Designing a nanobody against a bacterial mRNA interferase

The surface that our nanobody covered was a patch of strands and adjoining loops on a bacterial mRNA interferase, where hydrophobic side chains lay among polar and charged ones.

The target sequence was: MNRGDVYWVNLDPTTGSEINKLRPCVLVGATPINQARRTVVVVPLSTSATARPPITISVSCLGKQVTAVCDQIRTVDKSRLKNVAGSLSDKDLNALDDGLRQILCL

The starting nanobody was: QVQLQESGGGLVQPGGSLRLSCAASGFTFSTYFMRWYRQAPGEEREFVAFINDSGGYTNYADSVKGRFTISRDNGKNTLYLQMNSLKPEDTAVYFCVALDDDWDQSWGQGTQVTVSS

Modelled complex:
Amino acid sequence: MNRGDVYWVNLDPTTGSEINKLRPCVLVGATPINQARRTVVVVPLSTSATARPPITISVSCLGKQVTAVCDQIRTVDKSRLKNVAGSLSDKDLNALDDGLRQILCL
Amino acid sequence: QVQLQESGGGLVQPGGSLRLSCAASGFTFSTYFMRWYRQAPGEEREFVAFINDSGGYTNYADSVKGRFTISRDNGKNTLYLQMNSLKPEDTAVYFCVALDDDWDQSWGQGTQVTVSS
Repeated sequence: MNRGDVYWVNLDPTTGSEINKLRPCVLVGATPINQARRTVVVVPLSTSATARPPITISVSCLGKQVTAVCDQIRTVDKSRLKNVAGSLSDKDLNALDDGLRQILCL
Repeated sequence: QVQLQESGGGLVQPGGSLRLSCAASGFTFSTYFMRWYRQAPGEEREFVAFINDSGGYTNYADSVKGRFTISRDNGKNTLYLQMNSLKPEDTAVYFCVALDDDWDQSWGQGTQVTVSS
């Protein structure tokens, strides 16, 4: 489970405006931590959100442009990860990193 | 209204082949991502294969990789699953699934595949 890998993740159940459903999510935690821990940190991908950096970032996944929703970053248990969906290019992962840095004030 | 109808299931001996079809209507098939799932008796549903809207990207479960091929004909509004080198473990009801607006799933009724000698 490498940083920048994309998995189909079951985000249900959720509350309120939390993004839900089975959907592709990007692993954004450090690779050694992903390997060592039972939980991973993910950013969900959306087909309905419009990219407006830094909050939402356009990335290529599943052969199409989709939108990473940075402010919906969360921890999930590894049991929620169902199957591999792909991985982000270095360019897209760098753009995602820039977005996350800005919204987290780092 | 999304309508999906699977066909092509049946009884086959181990090592045999089947081709499943999924006829789609009530929506613009060519803009939808599609999946095959399967469910054996008493088991959870299992991902089998994924294909994007153009057919340019596909992905498979490890258990079927190299044996199954997902494809689509957007001119005929039909999704396919070519299943080769079938094993008893492939016995299940196979479902066609359309991924709609923001990953919403619409399911077909399923077709039975039985691999037995």

Every structure and every effect on binding described here came from computational prediction, with nothing measured at the bench. Residues are numbered sequentially along each chain, without an antibody numbering scheme.

At the start, the binder's CDR1 and CDR2 loops lay against target W8, L62 and K64, while CDR3 reached from target W8 to the stretches around target R23 and T47. Each trial changed the best binder so far, which we will call the parent.

Trial 1. The R35→G/N52→Q variant's predicted affinity sank far below the parent's. In CDR1, R35 had rested on target W8 and hydrogen-bonded to target N83; in CDR2, N52 had bonded to the backbone of target L62. The variant could not be placed reliably, and neither change could be blamed alone.

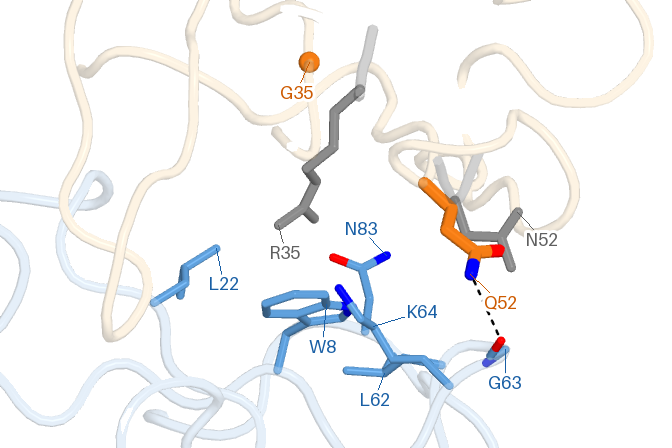
R35→G/N52→Q near target W8, L62 and N83, with old side chains gray, new ones orange and target residues blue. Throughout, dashed lines are the polar contacts of just the one model drawn; the text follows the consensus of the predictions, so the two can differ.

Trial 2. Y57→L/D102→A gave a large loss in predicted affinity. In CDR2, leucine kept Y57's contact with target L62 but lost its hydrogen bond to the backbone of target A85. In CDR3, D102 had formed a salt bridge with target R23 and hydrogen bonds with target K21, S46 and T47, whereas alanine only grazed that threonine.

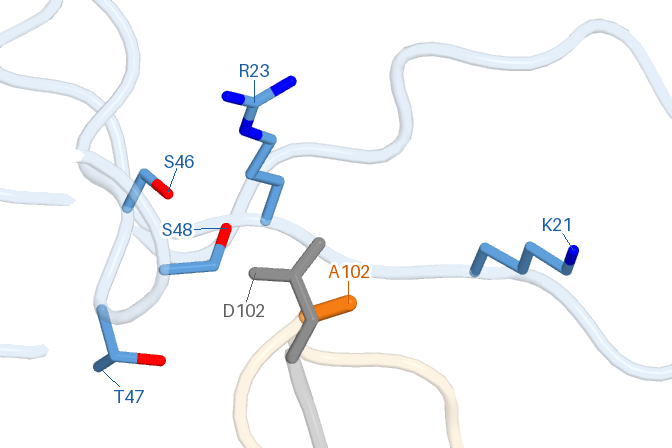
D102→A beside target K21, R23, S46 and T47.

Trial 3. Carrying F50→L/D53→Y, the binder was predicted to hold the target far more weakly than the parent did. These CDR2 changes removed an aromatic ring from target W8 and L62 and a negative charge from beside target K64. Either could have mattered, and no dependable binding arrangement emerged.

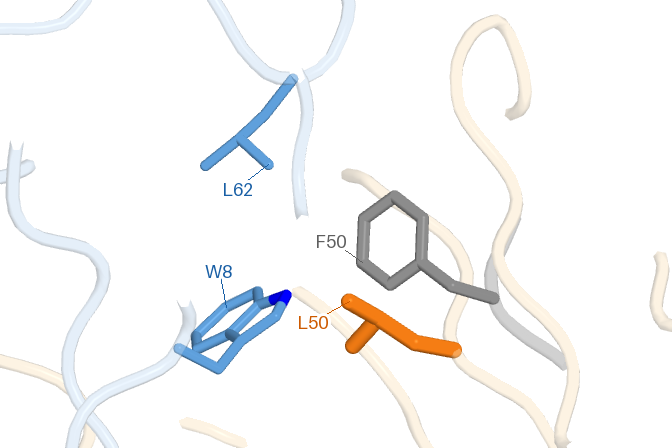
F50→L beside target W8 and L62.

Trial 4. The F50→Y/D102→H variant's computed affinity fell below the parent's. Tyrosine preserved the ring's packing and added a hydrogen bond to the backbone of target A85, but histidine merely brushed target R23 and S48. Losing the aspartate's polar network may have outweighed new contacts here and elsewhere, though the tyrosine could also have cost something.

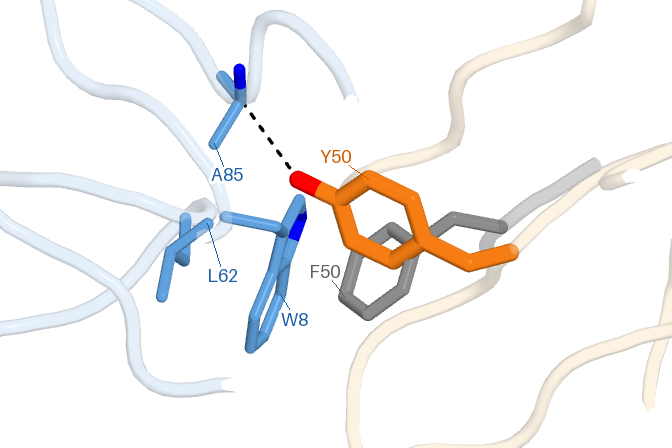
F50→Y with target W8, L62 and A85.

Trial 5. Y57→L alone brought a loss in predicted affinity. Leucine again touched target L62 without bonding to target A85, and a new hydrogen bond from binder N59 to the backbone of target V84 did not compensate. The drop was smaller than in trial 2, suggesting that D102→A had done harm of its own.

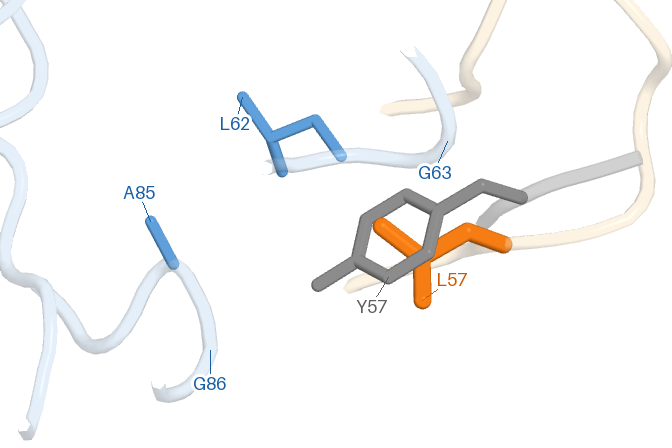
Y57→L near target L62, G63 and A85.

Trial 6. With R35→K, the modelled interaction was stronger than the parent's. Lysine kept the positive charge and the contact with target W8, while giving up the hydrogen bond to target N83. Its slimmer tip may have fitted better, but the contacts alone did not explain the gain. This variant became the parent.

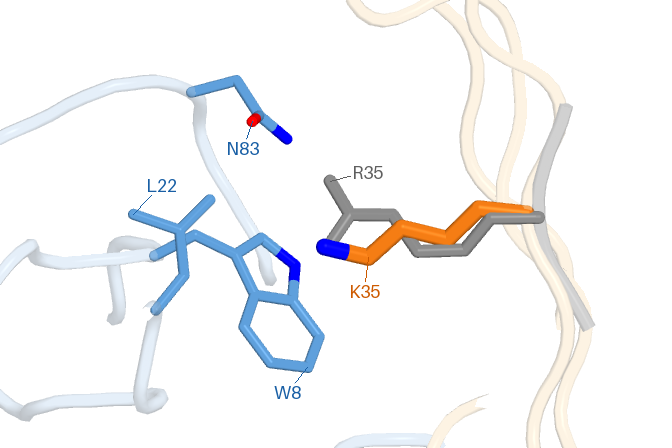
R35→K beside target W8, L22 and N83.

Trial 7. The K35→R/F50→G variant's predicted affinity dropped far below the new parent's. Arginine recovered its bond to target N83 but undid the previous improvement. Glycine, having no side chain, made no lasting contact, and probably added to the damage by leaving target W8 and L62 less covered.

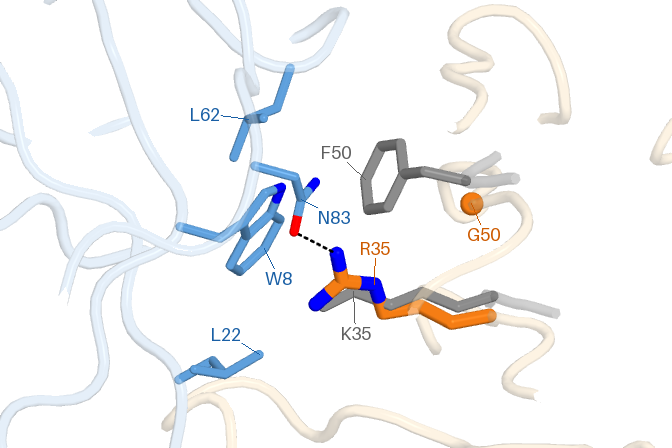
K35→R/F50→G with target W8, L62 and N83.

Trial 8. F50→Y by itself produced a large predicted loss. The tyrosine hydrogen-bonded to the backbone of target L62 and left target W8, while binder N52 lost its own bond to that backbone. CDR3 contacts shifted too, with binder D102 regaining bonds to target R23, S46 and T47 that this parent lacked. An added hydroxyl apparently disturbed a hydrophobic fit, and new polar contacts did not repay it.

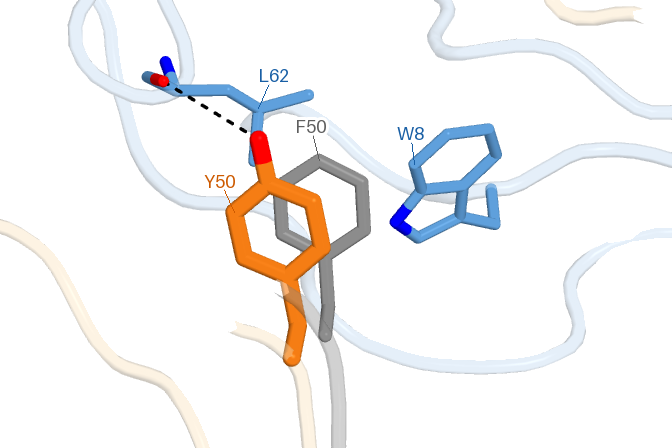
F50→Y beside target W8 and L62.

Trial 9. Carrying D53→T/W103→Y, the binder formed a far weaker modelled interaction than the parent, with no trustworthy placement. D53 had paired with target K64. In CDR3, W103 had nestled among target W8, R23, P24, S46, T47 and L62 and hydrogen-bonded to the backbone of target L45. Tyrosine probably could not reproduce that fit, although the lost salt bridge may have contributed.

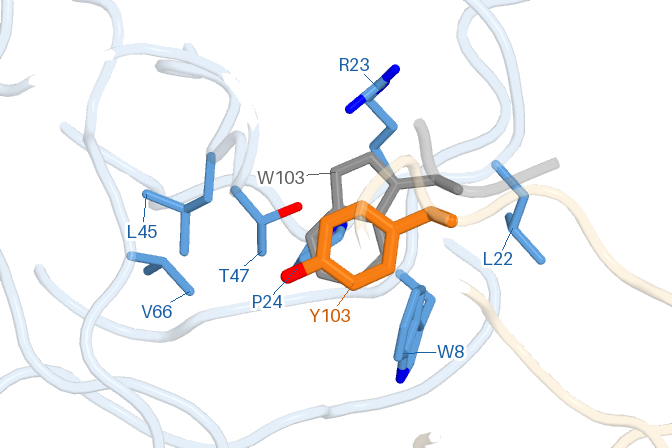
W103→Y among target W8, R23, P24 and L45.

Trial 10. The F33→Y/N52→D variant's expected affinity fell far below the parent's. In CDR1, F33 had leaned on target L62 and K64, near where binder N52 met the target backbone. The changes brought a hydroxyl and a charge into this area, and the complex became too uncertain to read.

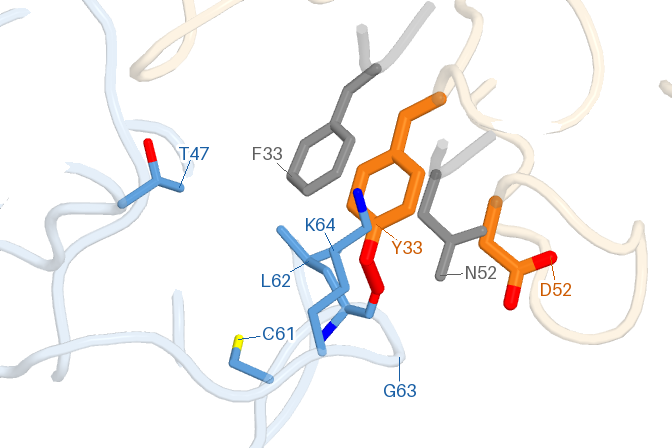
F33→Y/N52→D near target T47, L62 and K64.

Trial 11. N52→D alone also gave a large predicted loss and no reliable arrangement, so it was enough to cause a failure like the preceding one. Asparagine's amide can donate a hydrogen bond to a backbone carbonyl, while the similarly shaped aspartate cannot. That difference plausibly broke the link to target L62.

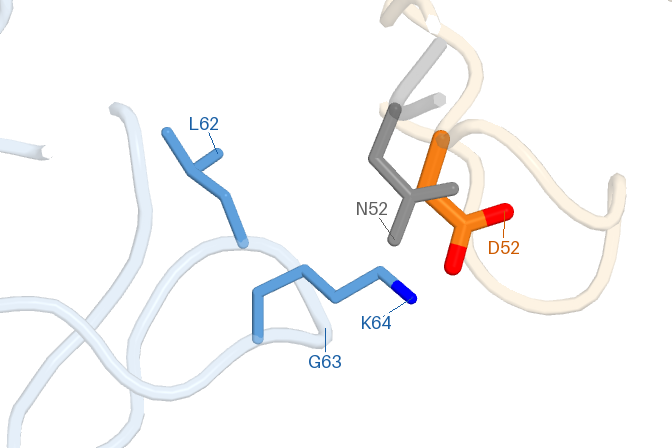
N52→D beside target L62, G63 and K64.

Trial 12. With D53→N/D101→E, predicted binding was far weaker than the parent's. In CDR3, glutamate kept the backbone hydrogen bond that D101 had made to target T47. Neutral N53, however, lost the salt bridge and scarcely reached target K64, making the missing charge the likelier cause, though it was not tested alone.

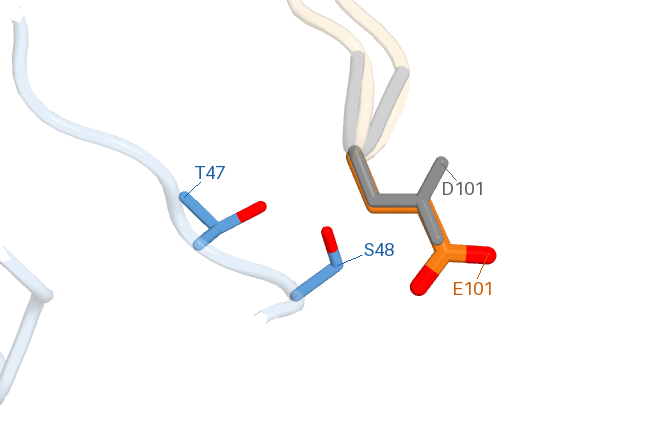
D101→E beside target T47 and S48.

Trial 13. The F50→W/D104→Q variant's computed affinity sank far below the parent's, and its position on the target was unresolved. In this parent, D104 of CDR3 had no stable partner. Suspicion therefore fell, without proof, on the bulkier tryptophan crowding target W8 and L62.

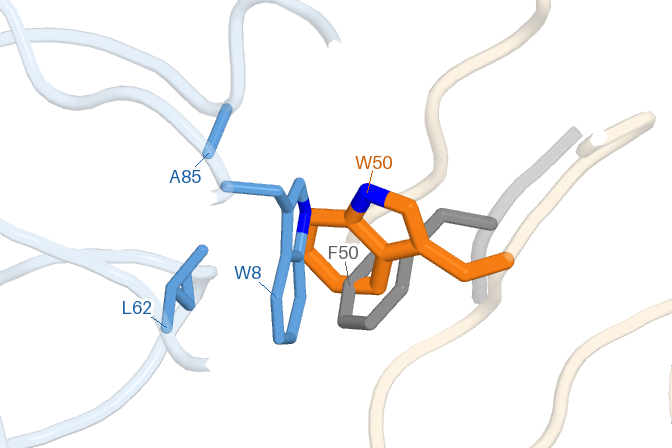
F50→W with target W8, L62 and A85.

Trial 14. Y57→W/Q105→V came out about level in predicted affinity, and the parent was kept. Tryptophan lay against target L62, G63 and A85 without tyrosine's hydrogen bond, while valine in CDR3 maintained contact with target N20. Set beside the leucine result, this suggested that a broad ring at binder position 57 mattered more than the bond, although polar contacts gained elsewhere may have hidden a cost.

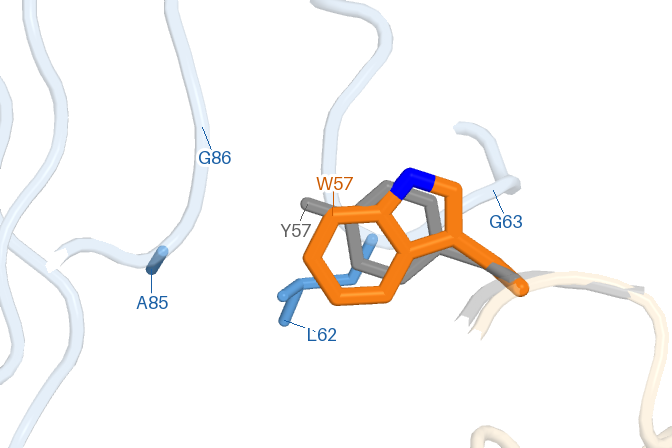
Y57→W near target L62, G63 and A85.

Trial 15. Carrying D104→N/Q105→A, the binder was predicted to bind more strongly than the parent. N104 settled against target K21, where the aspartate had made no lasting contact. A105 still touched target N20 and added a backbone-to-backbone hydrogen bond, and the binder's framework W107 also bonded to that residue. A smaller side chain and a neutral neighbour may have let CDR3 approach this target loop more closely. Both changes were carried forward, their separate contributions unknown.

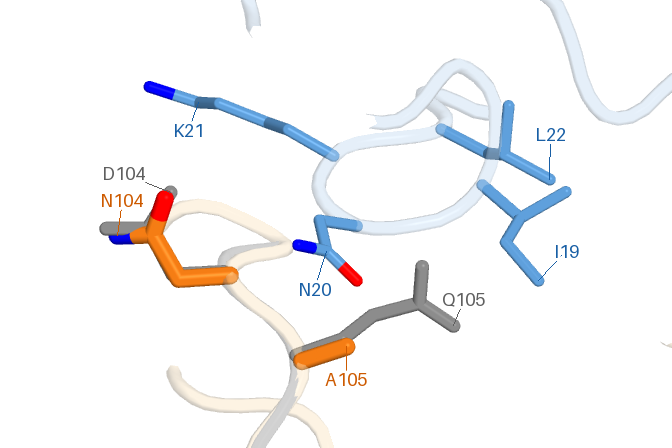
D104→N/Q105→A along target I19, N20 and K21.

Trial 16. The F50→S variant's predicted affinity fell below that of the updated parent. Small, polar serine lost hold of target W8 and L62, and a new bond from binder N59 to the backbone of target V84 apparently could not replace the ring's packing.

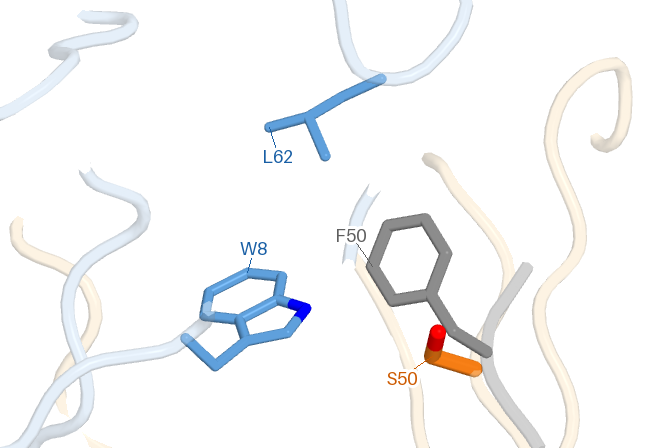
F50→S beside target W8 and L62.

Trial 17. W103→V caused a large loss in predicted affinity and left no credible placement. Valine is hydrophobic, but it lacks both the broad ring that had spanned this site and the ring NH suited to bonding with the backbone of target L45. Hydrophobicity alone seemed insufficient.

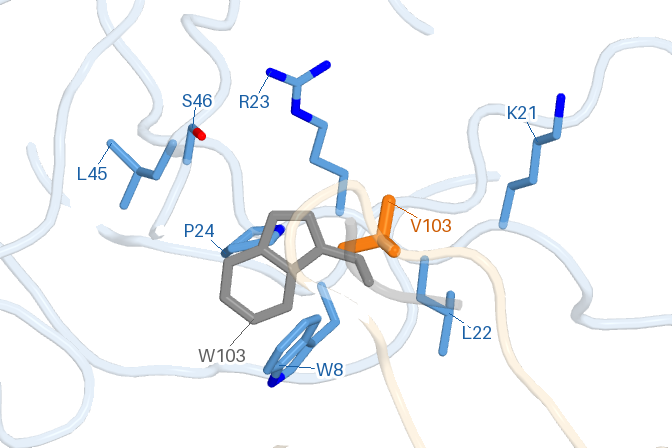
W103→V among target W8, R23, P24 and L45.

Trial 18. With D102→W, the modelled interaction was far weaker than the parent's. Here D102 had formed a salt bridge with target K21, which tryptophan hardly touched. As with alanine and histidine earlier, the result fitted a preference for an acid beside this basic part of the target.

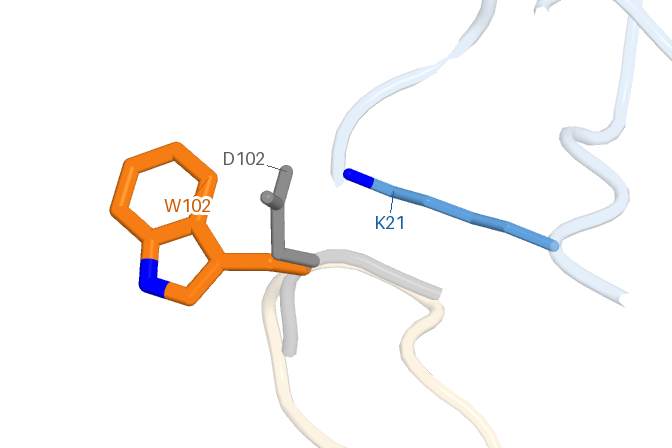
D102→W beside target K21.

The best design overall came from trial 15 and carried R35→K/D104→N/Q105→A. It was predicted to bind far better than the starting nanobody, through a confidently modelled interface.

Its sequence was: QVQLQESGGGLVQPGGSLRLSCAASGFTFSTYFMKWYRQAPGEEREFVAFINDSGGYTNYADSVKGRFTISRDNGKNTLYLQMNSLKPEDTAVYFCVALDDDWNASWGQGTQVTVSS

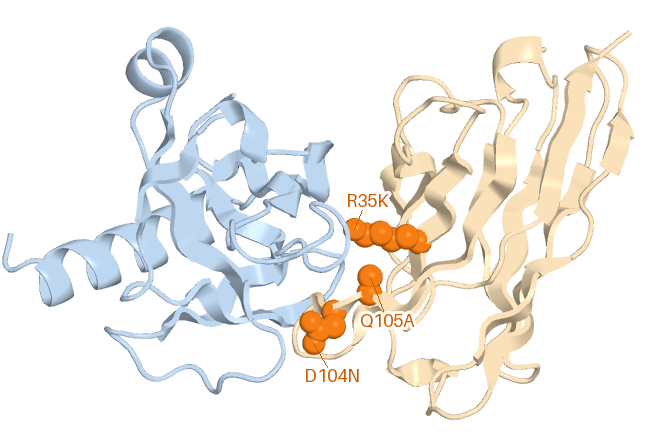
The whole final complex, with the target pale blue, the binder pale orange and the side chains that differ from the start as orange spheres.

So what did this target want from a binder? The predictions favored an aromatic core over target W8 and L62, with tryptophan at binder position 103, phenylalanine at 50 and a large ring at 57. Around that core they favored matched polar groups: binder N52 for the backbone of target L62, binder D53 for target K64, and binder D102 for target K21 or R23. They also preferred lysine to arginine at binder position 35, and the neutral, compact pair N104 and A105 against the loop bearing target N20 and K21.

The changes to avoid, on these predictions, were shrinking binder W103 or Y57, making F50 smaller, larger or more polar, putting an acid at position 52, and removing the acids at 53 and 102, though some of that evidence came only from paired changes. Extra hydrogen bonds accompanied a predicted gain only when the aromatic packing and those charge pairs stayed in place.